# Designing a minibinder against a BlaI/MecI/CopY family regulator

The target is a BlaI/MecI/CopY family transcriptional regulator from Eubacteriales.

Target sequence: MVKLFESEIKIMEVLWEKGNLKATDIVREMVKRTNWNKNTTYTVIKKCISKGAIRRDEPGFVCVPLVKKAEIQEYETNELIGRMFGGSISNFISSFFVHSHLSDKEIEEIEAMIKQHKSEETK

Starting binder sequence: SRAARIRELEEQELQLEPVERVTLKDLAGARAAGNEEEAREHEIQLVIVRGMLQIVRRKLREARQ

The predicted pose of the binder on its target:
């Protein structure tokens, strides 16, 4: 599992959106998206490479993402559940239910899905 | 507003999608460990998360029309 800081995730987002890019193209993107200068951007790219999140291909310092967005999202979700919900997905789901303000009909839809599943299990 | 409602629903979808994936991994882990009681708990959790995703996605389709 690769742990990335917020700055490193910003670099990865560029690669996930645009595909493989030369480091110089990433610098141009980061100027547009943030106040990062060239030195900052290269420093963060190099950290991503040292962590194994980016592979540097030659010629041209082409950056290839080695981790998927889904893997990072899953890692962050597990961290959130661990910190805020004591590692309990059930507590997260309960909180999400309350916050979502589901209608009675929508709750009945989910209840029907649960009943269907349990019926299939007894077979 | 319509735009605010769409953003709220998109946030809900973004929160739920990684929860579905984490629940699937926990289910696979429970099955590999032979923990049938834990696996059944994760199966129910997965049904709930998928039901919520289905509802959120339906609402998004309606709001975007």
């Amino acid at each position: 599992m690769v742990k990335l800081f917020e700055s490193e995730i910003k670099i990865m987002e560029v690669l996930w959106e645009k595909g493989n890019l030369k480091a110089t193209d990433i610098v141009r993107e980061m100027v547009k998206r943030t106040n990062w200068n060239k030195n900052t951007t290269y420093t963060v790219i190099k950290k991503c490479i040292s962590k194994g999140a980016i592979r540097r291909d030659e010629p041209g310092f082409v950056c290839v993402p080695l981790v998927k967005k889904a893997e990072i999202q899953e890692y962050e979700t597990n961290e959130l559940i661990g910190r805020m919900f004591g590692g309990s997905i059930s507590n997260f789901i309960s909180s999400f239910f309350v916050h979502s303000h589901l209608s009675d009909k929508e709750i009945e839809e989910i209840e029907a899905m649960i009943k269907q599943h349990k019926s299939e299990e007894t077979k | 507003s319509r735009a605010a409602r769409i953003r709220e629903l998109e946030e809900q979808e973004l929160q739920l999608e990684p929860v579905e994936r984490v629940t699937l991994k926990d289910l696979a882990g429970a099955r590999a460990a032979g923990n049938e009681e834990e696996a059944r708990e994760h199966e129910i959790q997965l049904v709930i998360v998928r039901g919520m995703l289905q509802i959120v996605r339906r609402k998004l389709r309606e709001a975007r029309q």

All structures and changes in binding described here come from computation, not experiment.

Design 1. The binder replacements P18->G, R21->M and K59->R together outperform the start in silico. In helix 1, G18 gives up proline's contact with target Q73, while M21 lies against target A70, Q73 and E74 without arginine's hydrogen bond and salt bridge. In helix 2, R59 keeps the salt bridge to target E106 and adds hydrogen bonds to the backbone of target S100 and H101. Those bonds may help, as may removing a proline from a helix, but the effects cannot be separated. This becomes the current lead.

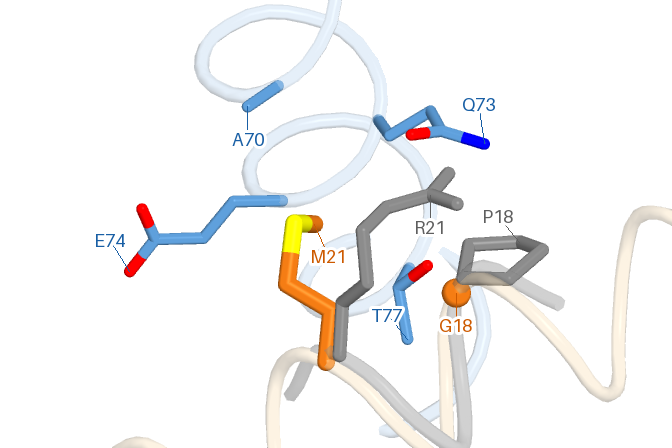
R21->M and P18->G beside target A70, Q73, E74 and T77, with old side chains gray, new ones orange and target residues blue. Dashes in these pictures mark polar contacts in a single prediction; the text goes by what most predictions agree on, which may be fewer bonds.

Design 2. With L16->K, R58->E and R59->K, the binder underperforms the current lead in silico by a wide margin. No reliable bound arrangement emerges, so only the old contacts offer clues. Lysine would put a charge where binder L16 meets target F92 and F96, and glutamate could repel target E109, the salt-bridge partner of binder R58. All three replacements are dropped.

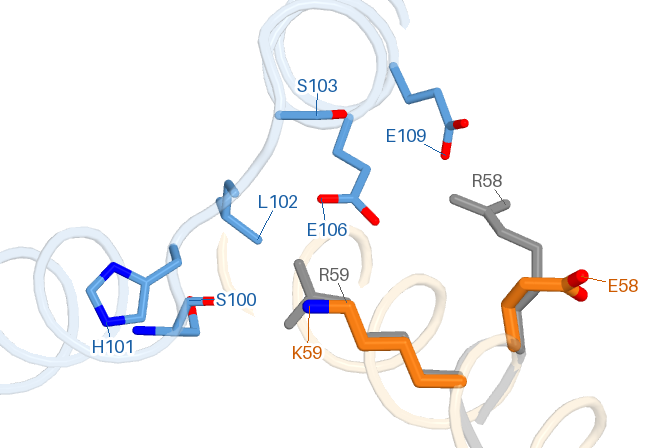
R59->K and R58->E laid onto the earlier design's pose, near target S100 to S103, E106 and E109.

Design 3. V47->K, in helix 2, underperforms in silico and is discarded. Valine nestles against target M113, I114 and H117. Lysine gains a salt bridge to target E121 but leaves M113, and binder E43 and I44 lose touch with target H117. The new charge pair apparently cannot repay the lost packing.

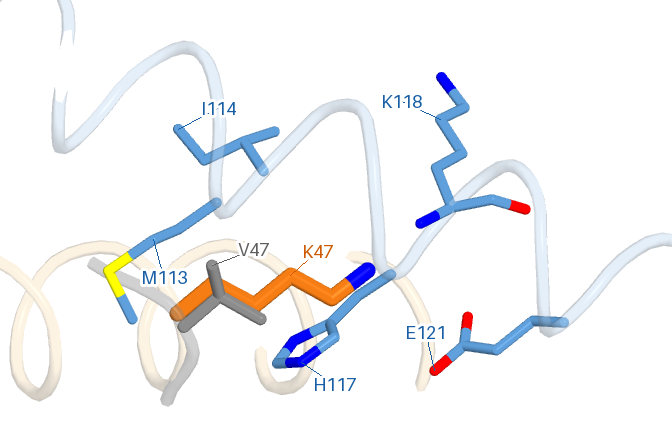
V47->K with target M113, I114, H117, K118 and E121.

Design 4. G51->F, one turn further along, also underperforms in silico. Glycine only grazes target I110 and M113, whereas the ring presses on both and on target E106 and E109. Meanwhile binder E43, V47 and I48 lose contact with target H117, I114 and I93, respectively, suggesting that the bulk disturbs the helix's seating. Glycine stays.

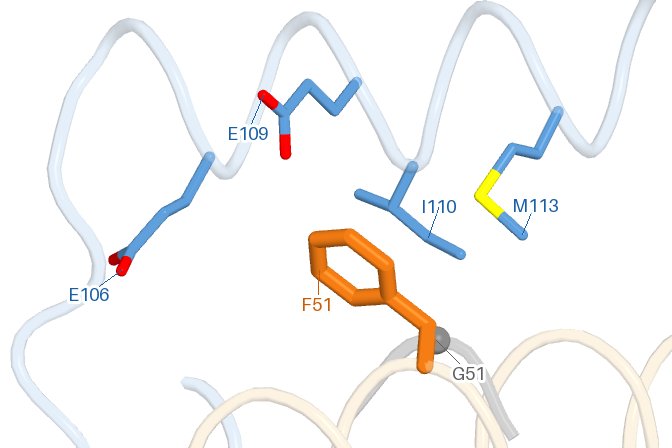
G51->F with target E106, E109, I110 and M113.

Design 5. Pairing V19->Y with G51->L gives a binder that greatly underperforms in silico, and neither is kept. Its placement on the target is too uncertain to read contacts from. Tyrosine may be too large where binder V19 meets target F92, and leucine may crowd position 51, but either or both could be responsible.

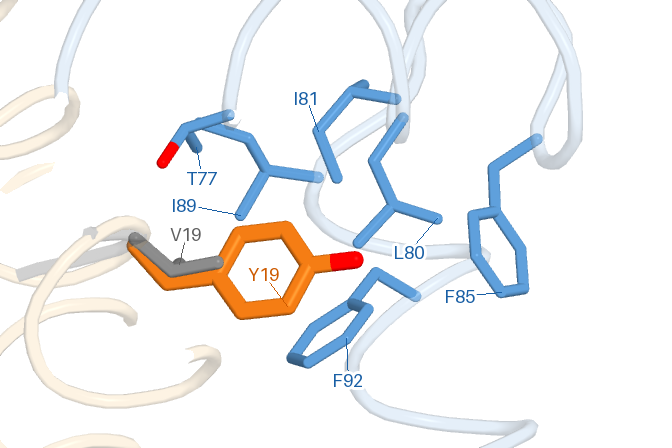
V19->Y laid onto the earlier design's pose, among target T77, L80, I81, F85, I89 and F92.

Design 6. Q15->L and M52->L outperform the current lead in silico, and both are carried forward. Binder position 15 shifts from target L80 to F92. Binder L52 retains methionine's contacts with target F96 and F97, exchanging I93 for L102 and I110. The backbone of binder L14 also gains a hydrogen bond to target Q73. Leucine plausibly suits both greasy patches, though neither replacement is tested alone.

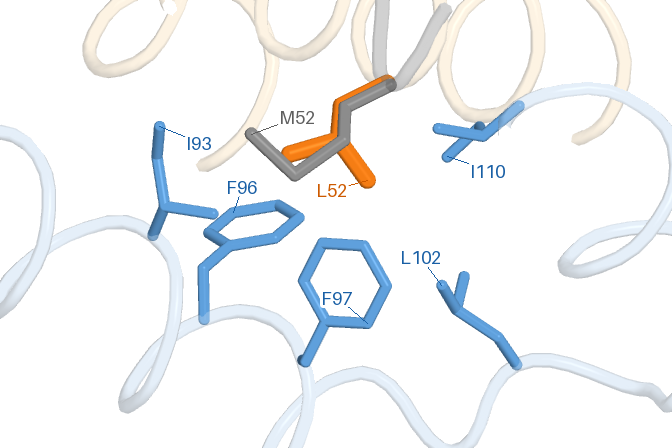
M52->L with target I93, F96, F97, L102 and I110.

Design 7. On its own, D26->R in helix 1 outperforms in silico and becomes the current lead. The short aspartate hardly reaches target I89. Arginine rests against it and hydrogen-bonds to target N78 and the backbone of G87. The gain probably reflects arginine's two parts: a long hydrocarbon stem for packing and a tip that donates hydrogen bonds.

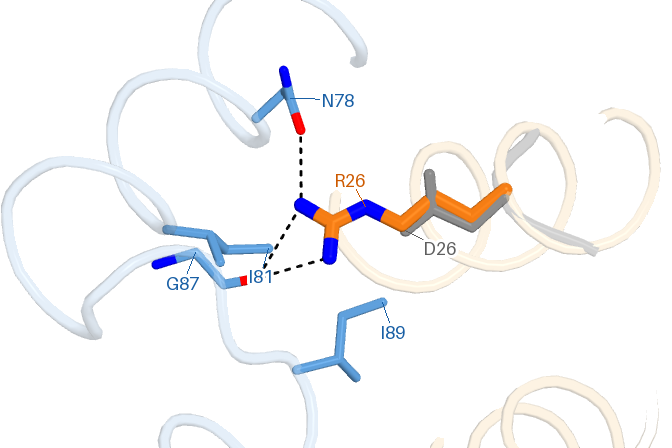
D26->R with target N78, I81, G87 and I89.

Design 8. L14->N and E17->S leave performance in silico about level. Binder N14 keeps the backbone hydrogen bond to target Q73 and adds one through its side chain, while position 17 still only skims Q73. The added bond may do little more than replace one to water. The current lead stands.

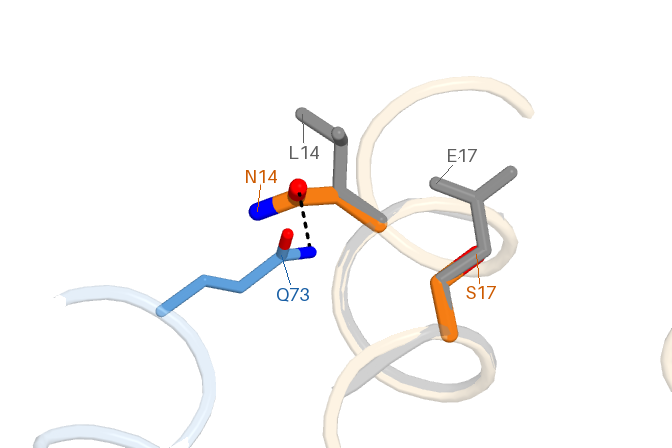
L14->N and E17->S beside target Q73.

Design 9. The combination of L15->M, G18->L and K25->N underperforms in silico and is set aside. M15 adds contact with target L80, L18 leans on target Q73 and T77, and N25 trades the salt bridge to target E74 for a hydrogen bond and packing. Binder L14, M21 and V22 each lose contact with part of that target helix. Crowding at position 18 or the lost charge pair could account for the decline.

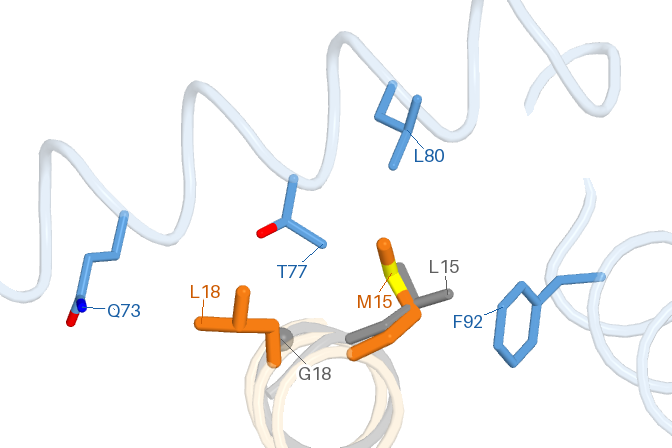
L15->M and G18->L with target Q73, T77, L80 and F92.

Design 10. Trimming helix 1 with V22->A underperforms in silico. Valine fits among target E74, T77, N78 and I81, whereas alanine merely brushes E74 and N78. Neighbouring binder M21 and T23 lose contacts too. Valine's branches seem necessary to fill this space, and it is retained.

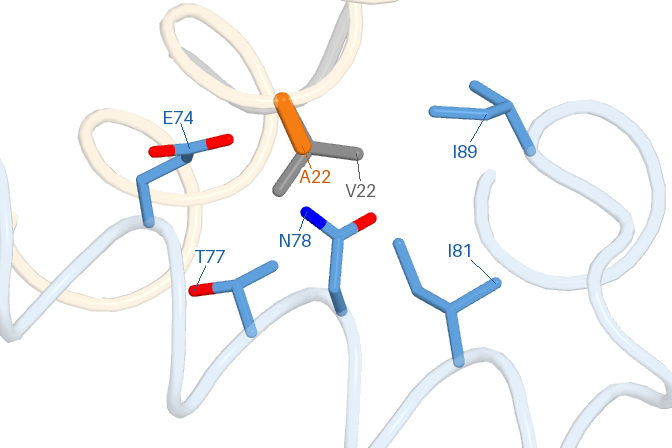
V22->A with target E74, T77, N78, I81 and I89.

Design 11. L15->F with K25->R roughly matches the current lead in silico. F15 touches target T77 and L80 as well as F92, and R25 preserves the salt bridge to target E74 while packing against it. The broader contact brings no clear predicted benefit, so neither is adopted.

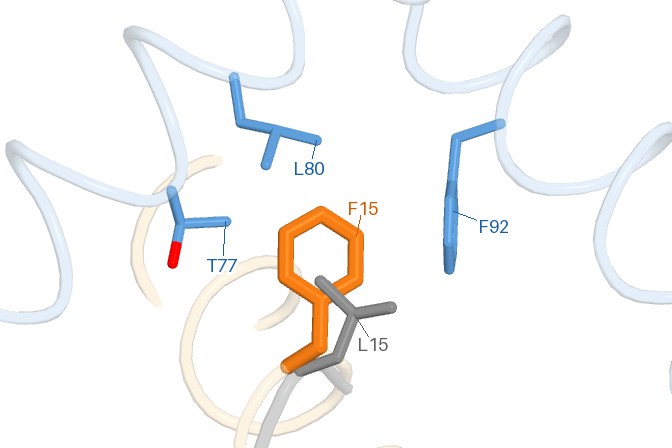
L15->F with target T77, L80 and F92.

Design 12. A binder carrying G18->Y and R31->E underperforms in silico and goes no further. Y18 lies on target Q73 and T77, but binder M21 loses target A70, V22 loses E74, and R26 loses its hydrogen bond to N78. Position 31 has no lasting target contact in either form. Bulk at position 18 is the likelier cause, echoing design 9, although the charge reversal could matter.

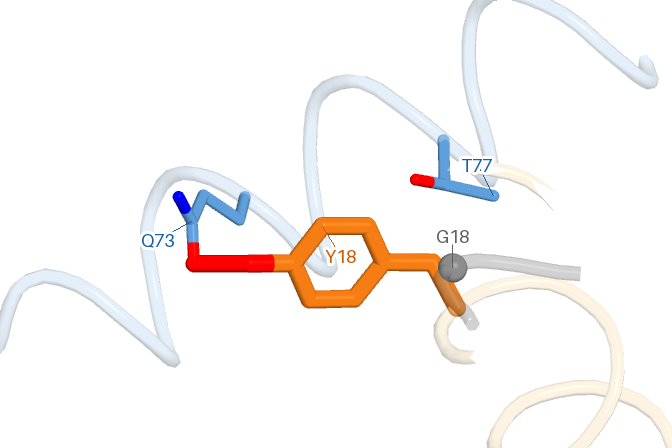
G18->Y with target Q73 and T77.

Design 13. R59->N performs about on par with the current lead in silico. A hydrogen bond to target E106 replaces arginine's salt bridge and its bonds to the target backbone, and binder L52 and I55 lose target L102. The contacts do not explain why this costs so little, which cautions against crediting design 1 to arginine. R59 remains.

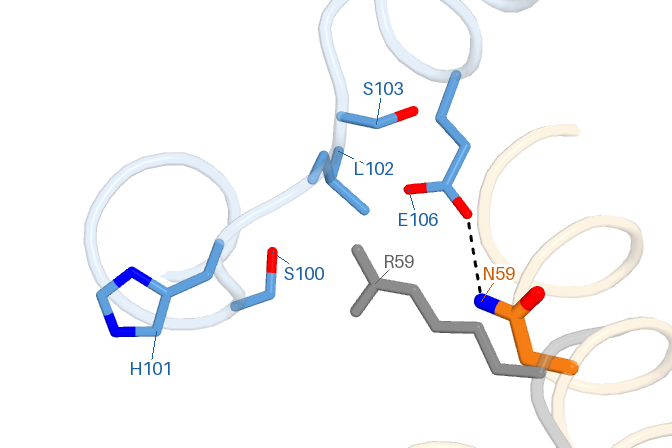
R59->N with target S100 to S103 and E106.

Design 14. Together, R26->Q and L52->V underperform in silico, and both are rejected. Q26 lacks arginine's hydrogen bonds and scarcely meets target I89. V52 holds target F96 and F97 but falls short of L102 and I110. Reduced reach at either site may be to blame.

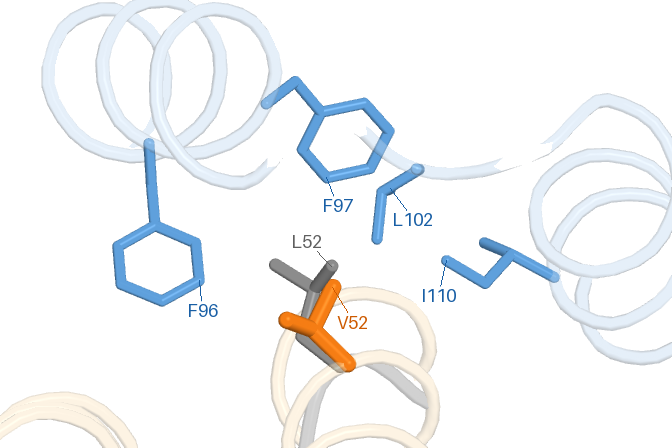
L52->V with target F96, F97, L102 and I110.

Design 15. E17->T and Q45->L make little difference in silico. Position 17 stays at the fringe of target Q73. In helix 2, L45 sits against target I89 and S90, giving up glutamine's hydrogen bond to S90 and its contact with I93. That bond therefore looks dispensable, but the current lead is unchanged.

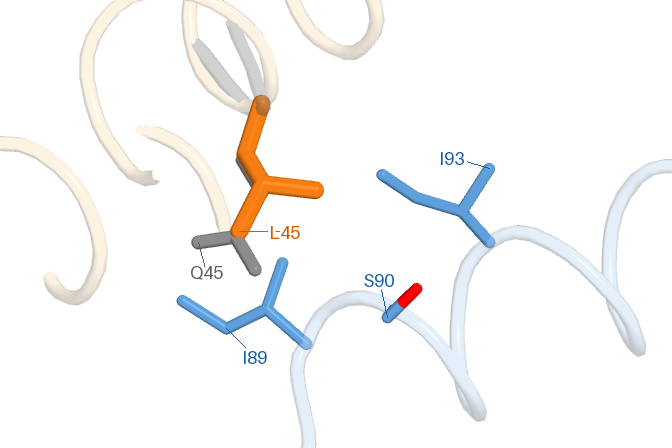
Q45->L with target I89, S90 and I93.

Design 16. L15->P combined with V22->A underperforms in silico and is not kept. P15 still meets target F92, but A22 loses valine's close packing, and binder R26 no longer bonds to target N78. Proline may strain helix 1, yet V22->A is already costly alone, so proline's share is unknown.

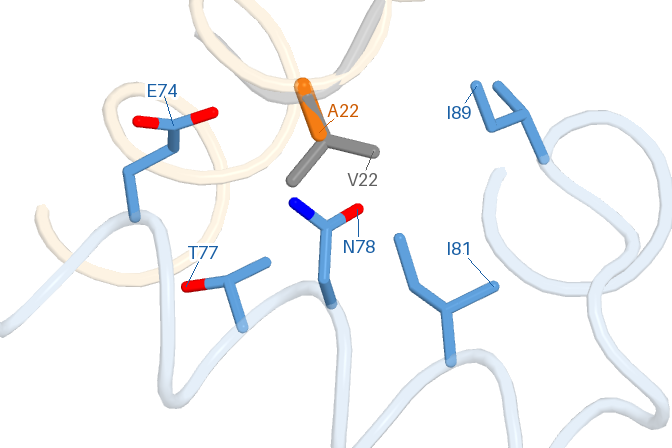
V22->A beside target E74, T77, N78, I81 and I89.

The best overall is design 7, which far outperforms the start in silico and has a confidently predicted interface. It carries Q15->L, P18->G, R21->M, D26->R, M52->L and K59->R.

Final binder sequence: SRAARIRELEEQELLLEGVEMVTLKRLAGARAAGNEEEAREHEIQLVIVRGLLQIVRRRLREARQ

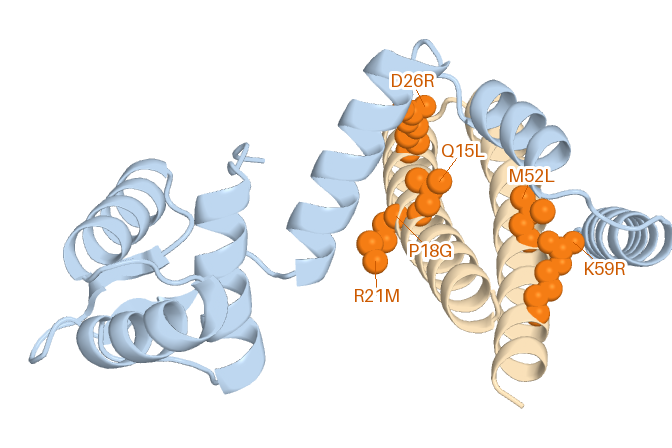
The whole final complex, with the target pale blue, the binder pale orange and side chains that differ from the start as orange spheres.

The predictions favor a hydrophobic face spanning both binder helices. L15, L16 and V19 gather around target F92, V22 fills the space by target T77 and I81, and V47, I48 and L52 cover target I93, F96, F97, I110, M113 and I114. Medium-sized aliphatic side chains suit this face, with the clearest evidence for valine at positions 22 and 47. Around it, the predictions favor arginine at binder position 26 and, less certainly, positive charges at 25 and 58 opposite target E74 and E109. Binder positions 14, 17, 45 and 59 appear more tolerant.

They weigh against bulk at binder position 51 and probably 18, where glycine fares best of the residues tried. They also disfavor lysine at 47 and possibly 16, and shorter side chains at 22, 26 and perhaps 52. On this target, an added contact tends not to improve predicted binding when neighbouring residues lose theirs.